Reshaping a nanobody against an archaeal transcriptional regulator

Our target is a transcriptional regulator of the BlaI/MecI/CopY family, from a Candidatus Bathyarchaeota archaeon. The site we are looking at combines two helical stretches, a pair of strands and the loops around them.

Here is the target sequence, which may be one domain of the protein: MSSLPFVLDPNKTGFEKVLQDYQIAALKVVWKSKDGGLTSRDVYLQSMEDLEGVRTISRASIINFLNSMCVEGVLSYVEETCKGGTRRRYSPVLNEEGYMKYIARSVIESLLKDFPEQTVEALRESSWLKSGRHFRALTITY

The binder is a nanobody of 114 residues, and it starts as: QVQLVESGGGLVQAGGSLRLSCAASGSISSYKGAGWYRQAPGKQRELVAAIINIGITNYADSVKGRFTLSRDNAKNTVYLQMNSLKPEDTAVYYCNVTPGRQYWGQGTQVTVSS

The two are predicted to dock like this:
Amino acid sequence: MSSLPFVLDPNKTGFEKVLQDYQIAALKVVWKSKDGGLTSRDVYLQSMEDLEGVRTISRASIINFLNSMCVEGVLSYVEETCKGGTRRRYSPVLNEEGYMKYIARSVIESLLKDFPEQTVEALRESSWLKSGRHFRALTITY
Amino acid sequence: QVQLVESGGGLVQAGGSLRLSCAASGSISSYKGAGWYRQAPGKQRELVAAIINIGITNYADSVKGRFTLSRDNAKNTVYLQMNSLKPEDTAVYYCNVTPGRQYWGQGTQVTVSS
């Protein structure tokens, strides 16, 4: 059976549905990076600035999160030489919009696997989709 | 080791089209992502388009609507269809696959003349 790559909390909003605050900060830092990606130290320092006054986080928590995102395919890394060995430099595979699609696709595919007919019916009957408030025209392929 | 071979680059006039291909070989049983990056002279390498194994794609704003990324998993090949090419698209295009760690091809030159 496939499992979701994250835990979904439907009572949360935005990225907090699937990520903690420091993880959101770390991803946004990597997404804002222009070229070449960022080391874990870069991500840590910038995330701490963005979380000013919210809470402190360990550098290990940042490293573990970045590596888990590489396992999921959301981020990737290169190894580069530095004093004392090697270090990882992290870059986005998915940008922010791509990650939103990743969350939605993962949840929908998980539901389709176990409840295919009910999931399709729920989508067809969704009042949110029928209202069209925040959607462009949808393309439906048979 | 993963080896990547890009092809399909060349010289084309503005408004024209090219299709880039990237064939991956080696011992990777699966990879999480693949994509195309480009680097113009004197500029830093930038993401053009990426796809992950569940089919999610994303594009740089500068190429949306003109470029289409596709993937043939049976052939371990990623394609970039480039339409409505502009001189600003002139660059070396690099294929990338990421089973976590990034693997890169040698690059293929695309030159768009005005």

Numbering runs sequentially along each chain and follows no antibody scheme. Every structure and binding effect here is predicted by computer, and none is measured in a laboratory.

In the starting model, the binder's CDR2 lies against target V93, L94 and N95 and the helix bearing Y102 and R105. Its CDR3 runs along the target strand from S76 to E79. At each step a script makes a replacement in the best design so far, which we will call the incumbent, and we compare the two.

We begin with Y59I, in CDR2, which comes out behind in the prediction. The tyrosine only grazes target N95, and the isoleucine variant cannot be placed on the target with confidence. So faint a contact does not explain the loss. The starting design remains the incumbent.

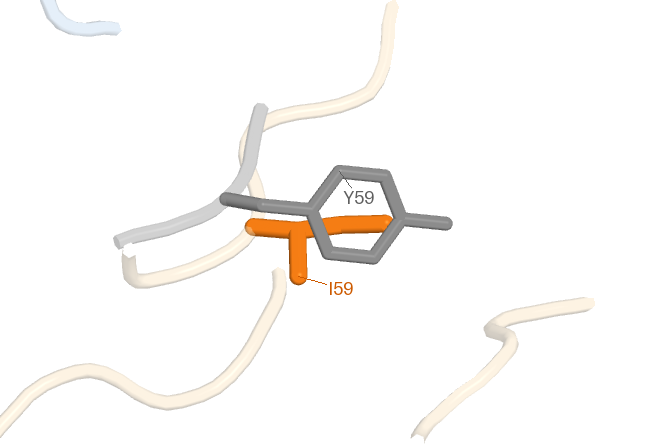
Y59I, with the old side chain in gray and the new in orange; target residues are blue in close-ups, but none is near enough to appear here. Each close-up shows one of several predicted models, with close polar atoms joined by dashes; some don't hold up in repeat predictions, and the text doesn't count them.

Next is A50F, also in CDR2, and it is inferior by the score. The alanine rests against target V93, while phenylalanine yields no reliable model of the complex. A plausible reading is that a space suited to a methyl group cannot take a ring. We keep alanine.

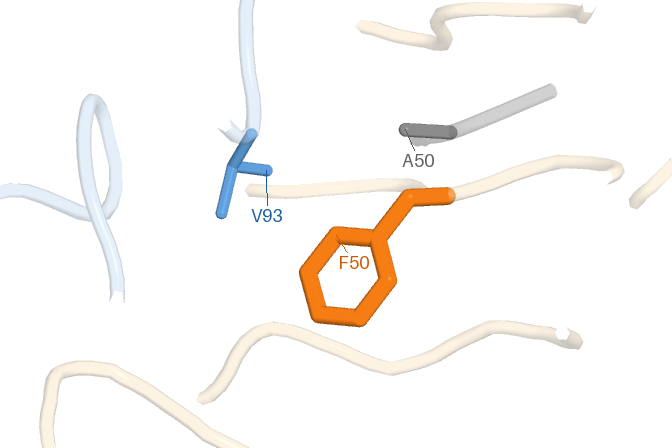
A50F beside target V93.

In CDR3, G100T is predicted to be harmful. The glycine's backbone hydrogen-bonds to the backbone of target Y77, and with threonine the binder's placement becomes uncertain. Glycine allows backbone shapes that a branched residue resists, and this loop may need one of them. Glycine stays.

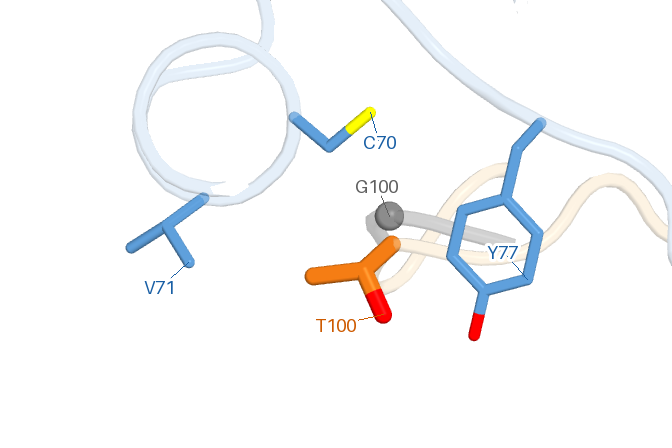
G100T with target C70, V71 and Y77.

The next step, Y59R, comes out behind the incumbent in the prediction. It removes the tyrosine that brushes target N95 and gives no trustworthy bound structure. Since both a hydrophobic and a charged replacement lose here, the tyrosine may be supporting the nanobody's own fold, and it remains.

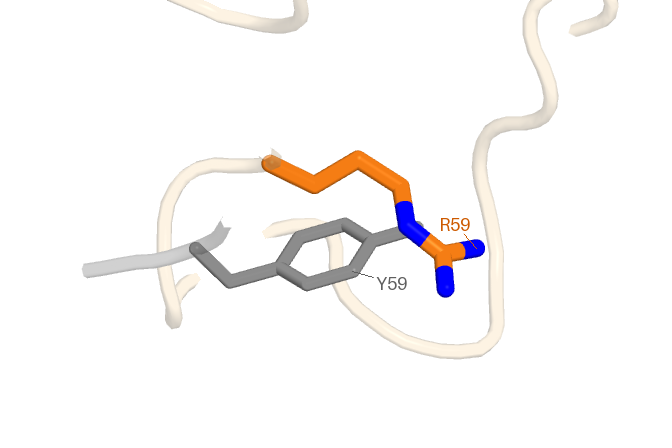
Y59R, with no target residue near enough to be drawn.

Now I52K, in CDR2, which is far inferior by the score. Isoleucine nestles against target L94 and Y102, whereas the lysine variant finds no convincing way to dock. The likely cost is taking a charge out of water and pressing it into a hydrophobic patch. The incumbent holds.

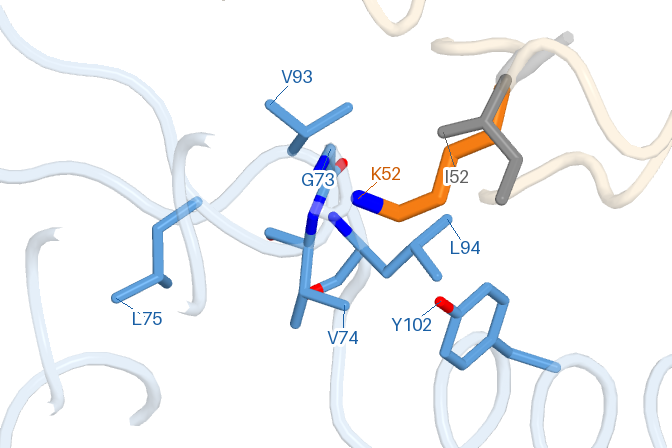
I52K laid onto the earlier design's pose, among target G73, V74, L75, V93, L94 and Y102.

Further along CDR2, G55A is predicted to be harmful. The glycine is just within reach of target R105, and the alanine variant has no dependable complex to inspect. Only a methyl group is added, which suggests that the turn needs glycine's flexibility or has very little room. We set it aside.

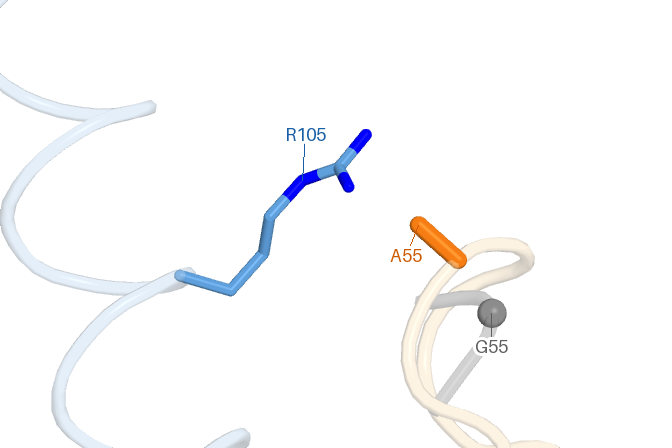
G55A next to target R105.

At the same position, G55R comes out far behind in the prediction. In place of glycine's light touch on target R105, we again get no settled arrangement. Arginine may disturb the turn as alanine seems to, while also bringing a positive charge up to the positive R105. Glycine is retained.

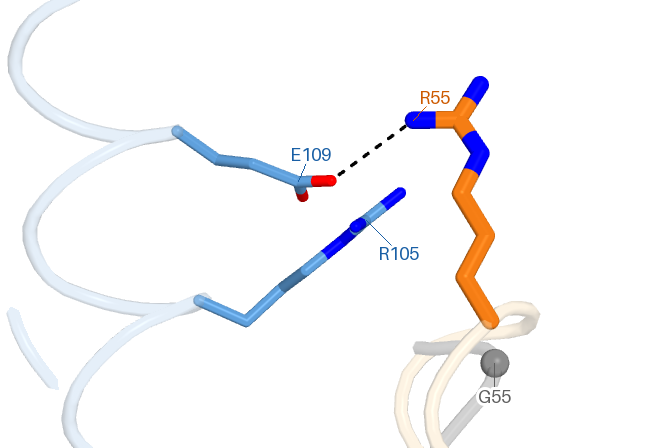
G55R with target R105 and E109.

Back in CDR3, R101K comes out ahead in the prediction. Arginine lies against target Y77 and forms a salt bridge with target E79, and lysine does the same. The positive charge still suits its acidic partner, but the contacts do not tell us why lysine is preferred. This variant becomes the incumbent.

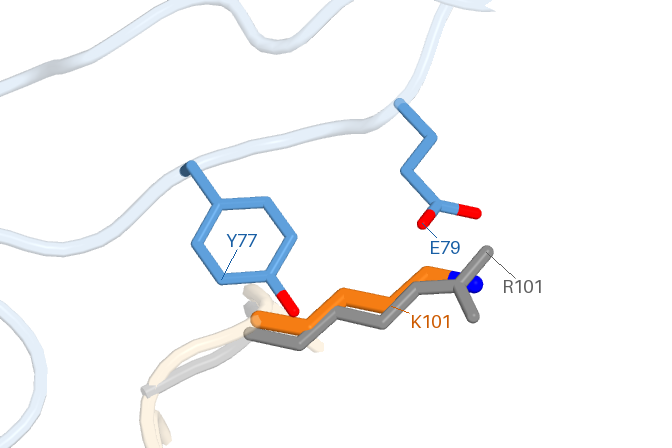
R101K with target Y77 and E79.

On that background, I56L in CDR2 is predicted to be very harmful. Isoleucine sits among the target's L94, G98, K101, Y102 and R105, and the leucine variant cannot be positioned reliably. These side chains are the same size and differ in where they branch, so shape probably matters here. We keep isoleucine.

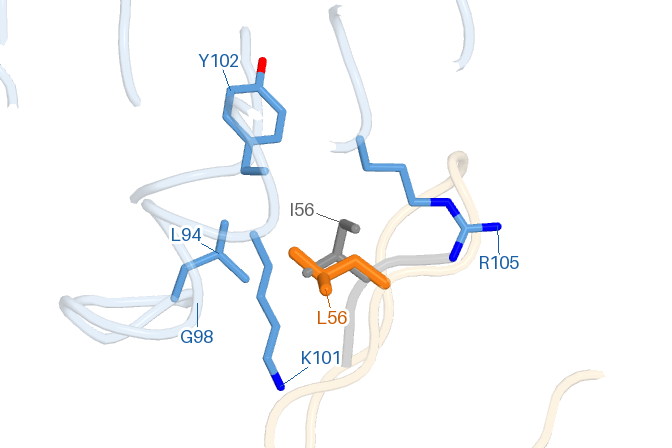
I56L among target L94, G98, K101, Y102 and R105.

Then comes T98I, in CDR3, and by the score it is much inferior. Threonine touches target S76, while isoleucine leaves the docking unresolved. The replacement trades a hydroxyl for extra hydrocarbon, so we might infer that this spot favors something small and polar. Threonine remains.

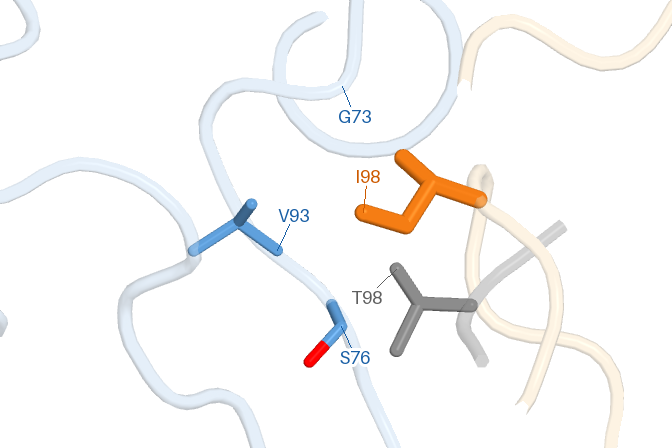
T98I with target G73, S76 and V93.

In CDR2, I52F is superior by the score. Phenylalanine keeps isoleucine's contacts with target L94 and Y102 and extends to G73 and V93. The broad ring appears to cover this hydrophobic patch more fully.

The surroundings shift too. Binder K32 now meets target E72, framework L47 meets target V93, and the backbone of binder G55 hydrogen-bonds to target R105. In exchange, binder I56 leaves target G98, binder T98 leaves target S76, and binder G100 loses its backbone bond to target Y77. The incumbent is now I52F+R101K.

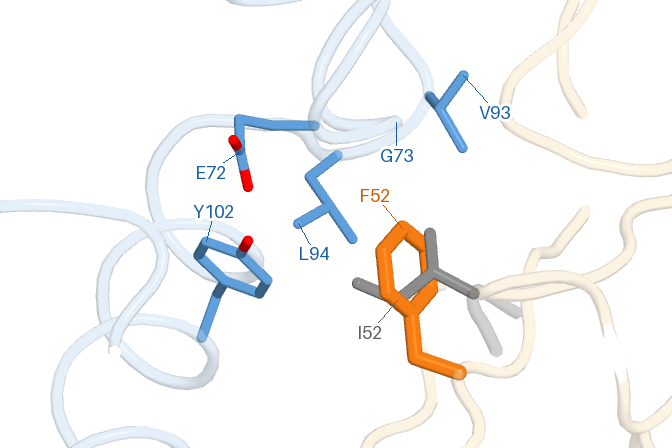
I52F with target E72, G73, V93, L94 and Y102.

Applied to this incumbent, I56L comes out behind in the prediction. Leucine still touches the target's L94, K101 and Y102, but lacks isoleucine's contact with R105. Binder I54 gains a contact with target S106, and binder Q102 a hydrogen bond to target S76. Against that, the hydrogen bonds from binder T57 to target K101 and from binder T98 to target G73 disappear, as does the contact of binder W104 with target V78. Moving one branch seems to reseat the wider interface, and the replacement is dropped.

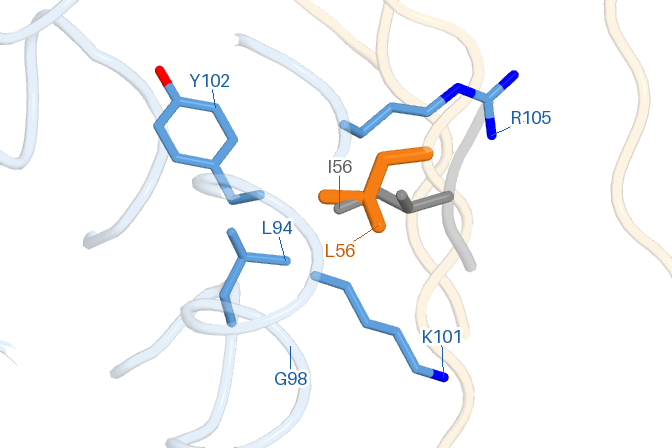
I56L shown against target L94, G98, K101, Y102 and R105.

Over in CDR1, Y31A is predicted to be strongly harmful. This tyrosine has no consistent contact with the target, yet the alanine variant gives no credible complex. The contacts offer no explanation, though the ring may help hold the binding loops in shape. Tyrosine stays.

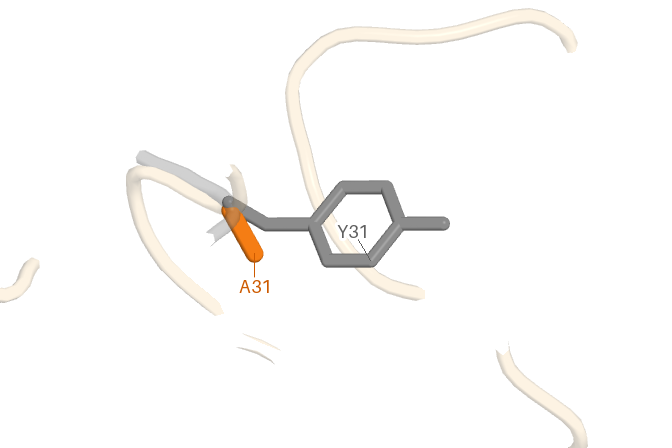
Y31A, with no target residue close enough to show.

Our next replacement, Q102L in CDR3, is predicted to be helpful. Like glutamine, leucine lies along target S76, Y77 and V78 and makes a backbone-to-backbone hydrogen bond with Y77. Nearby, the backbone of binder G100 gains a hydrogen bond to target S76. A nonpolar side chain may be a better neighbor for V78 than an amide is. We carry forward I52F+R101K+Q102L.

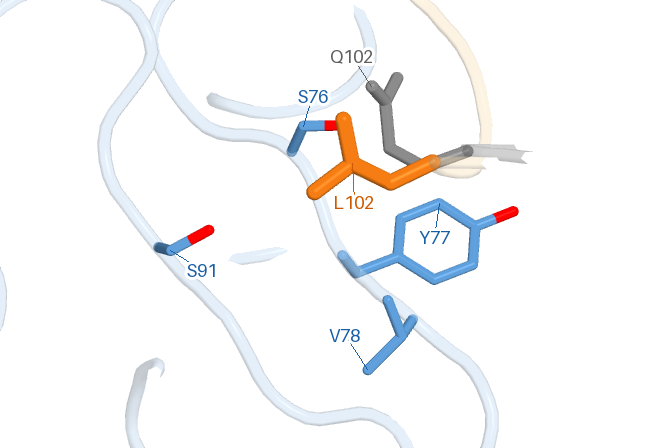
Q102L with target S76, Y77, V78 and S91.

In the same loop, G100V comes out far behind in the prediction. Glycine's backbone bonds to target S76 in the incumbent, and with valine no binding arrangement is convincing. Valine and threonine both branch close to the backbone and both lose here, which fits a need for flexibility or a lack of space. Glycine is kept.

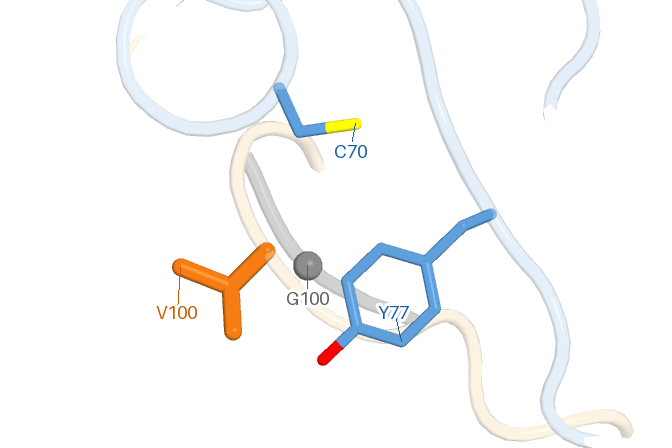
G100V near target C70 and Y77.

Turning to CDR2, F52Y is inferior by the score. The ring still touches target G73, V93 and L94, and the new hydroxyl hydrogen-bonds to the backbone of G73, but the contact with target Y102 is gone. Framework Q44 also picks up target G36. Apparently the added bond does not repay the lost aromatic contact and the cost of burying a polar group. Phenylalanine stays.

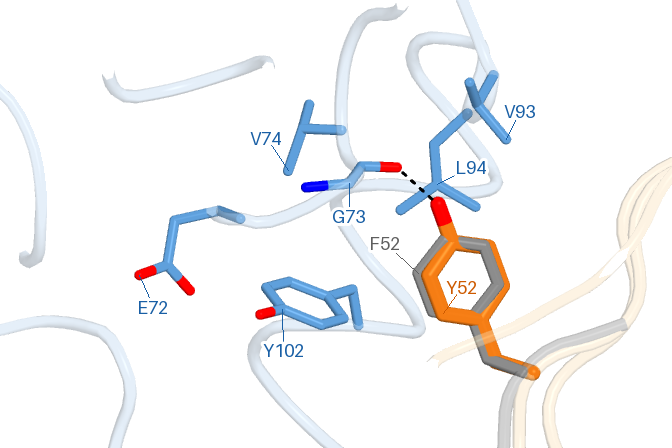
F52Y among target E72, G73, V74, V93, L94 and Y102.

With I52F+R101K+Q102L as the background, I56L is predicted to be very harmful. Leucine again keeps the target's L94, K101 and Y102 and gives up R105. Its neighbors suffer as well: binder F52 parts from target Y102, binder T57 loses its backbone hydrogen bond to target K101, and binder N58 parts from target G98. Leucine loses on each background tried, suggesting that isoleucine's shape helps seat CDR2 against the helix. The incumbent stands.

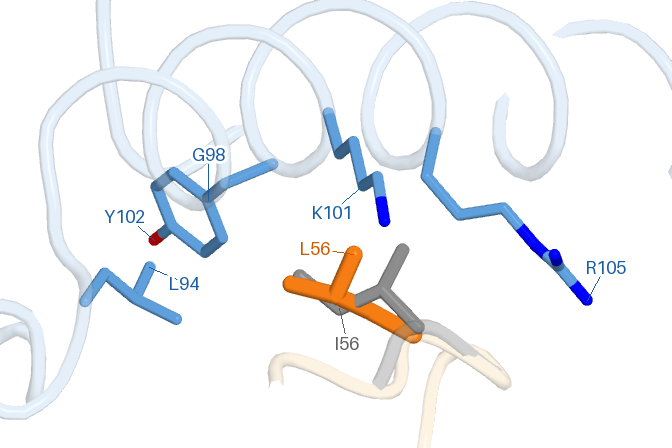
I56L surrounded by target L94, G98, K101, Y102 and R105.

The best design overall is therefore I52F+R101K+Q102L. It comes out far ahead of the start in the prediction, although its interface is modelled with only moderate confidence.

Its sequence is: QVQLVESGGGLVQAGGSLRLSCAASGSISSYKGAGWYRQAPGKQRELVAAIFNIGITNYADSVKGRFTLSRDNAKNTVYLQMNSLKPEDTAVYYCNVTPGKLYWGQGTQVTVSS

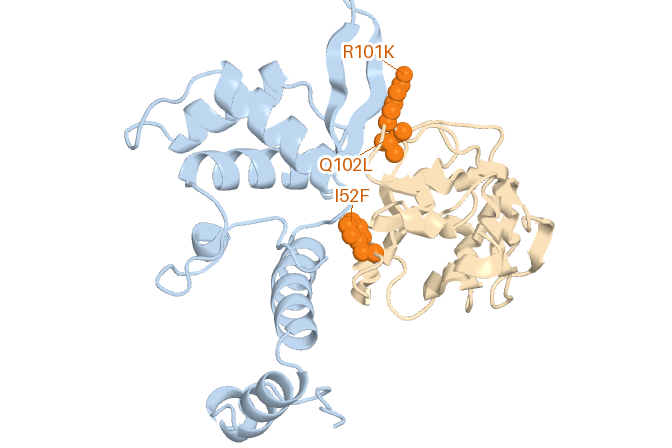
The whole final complex, with the target in pale blue, the binder in pale orange and the side chains of I52F+R101K+Q102L as orange spheres.

So what does this target want from a binder? On the CDR2 side, the predictions favor well-fitted hydrophobic side chains over target V93, L94 and Y102. That means phenylalanine at binder position 52, isoleucine at 56, where it also reaches target R105, and a small alanine at 50. Backbone hydrogen bonds from this loop to the target's K101 and R105 complete the modelled fit.

On the CDR3 side, the predictions favor a loop that hydrogen-bonds through its backbone to the target strand. They prefer leucine at binder position 102 beside target V78, lysine at 101 to pair with target E79, and threonine at 98, whose hydroxyl bonds to the backbone of target G73 in the final model.

As for what to avoid, the predictions go against lysine's charge or tyrosine's hydroxyl at binder position 52, leucine at 56, and the bulkier residues tried at 50 and 98. They also favor leaving the binder's G55, G100, Y31 and Y59 alone, even though those tyrosines make little or no contact with the target.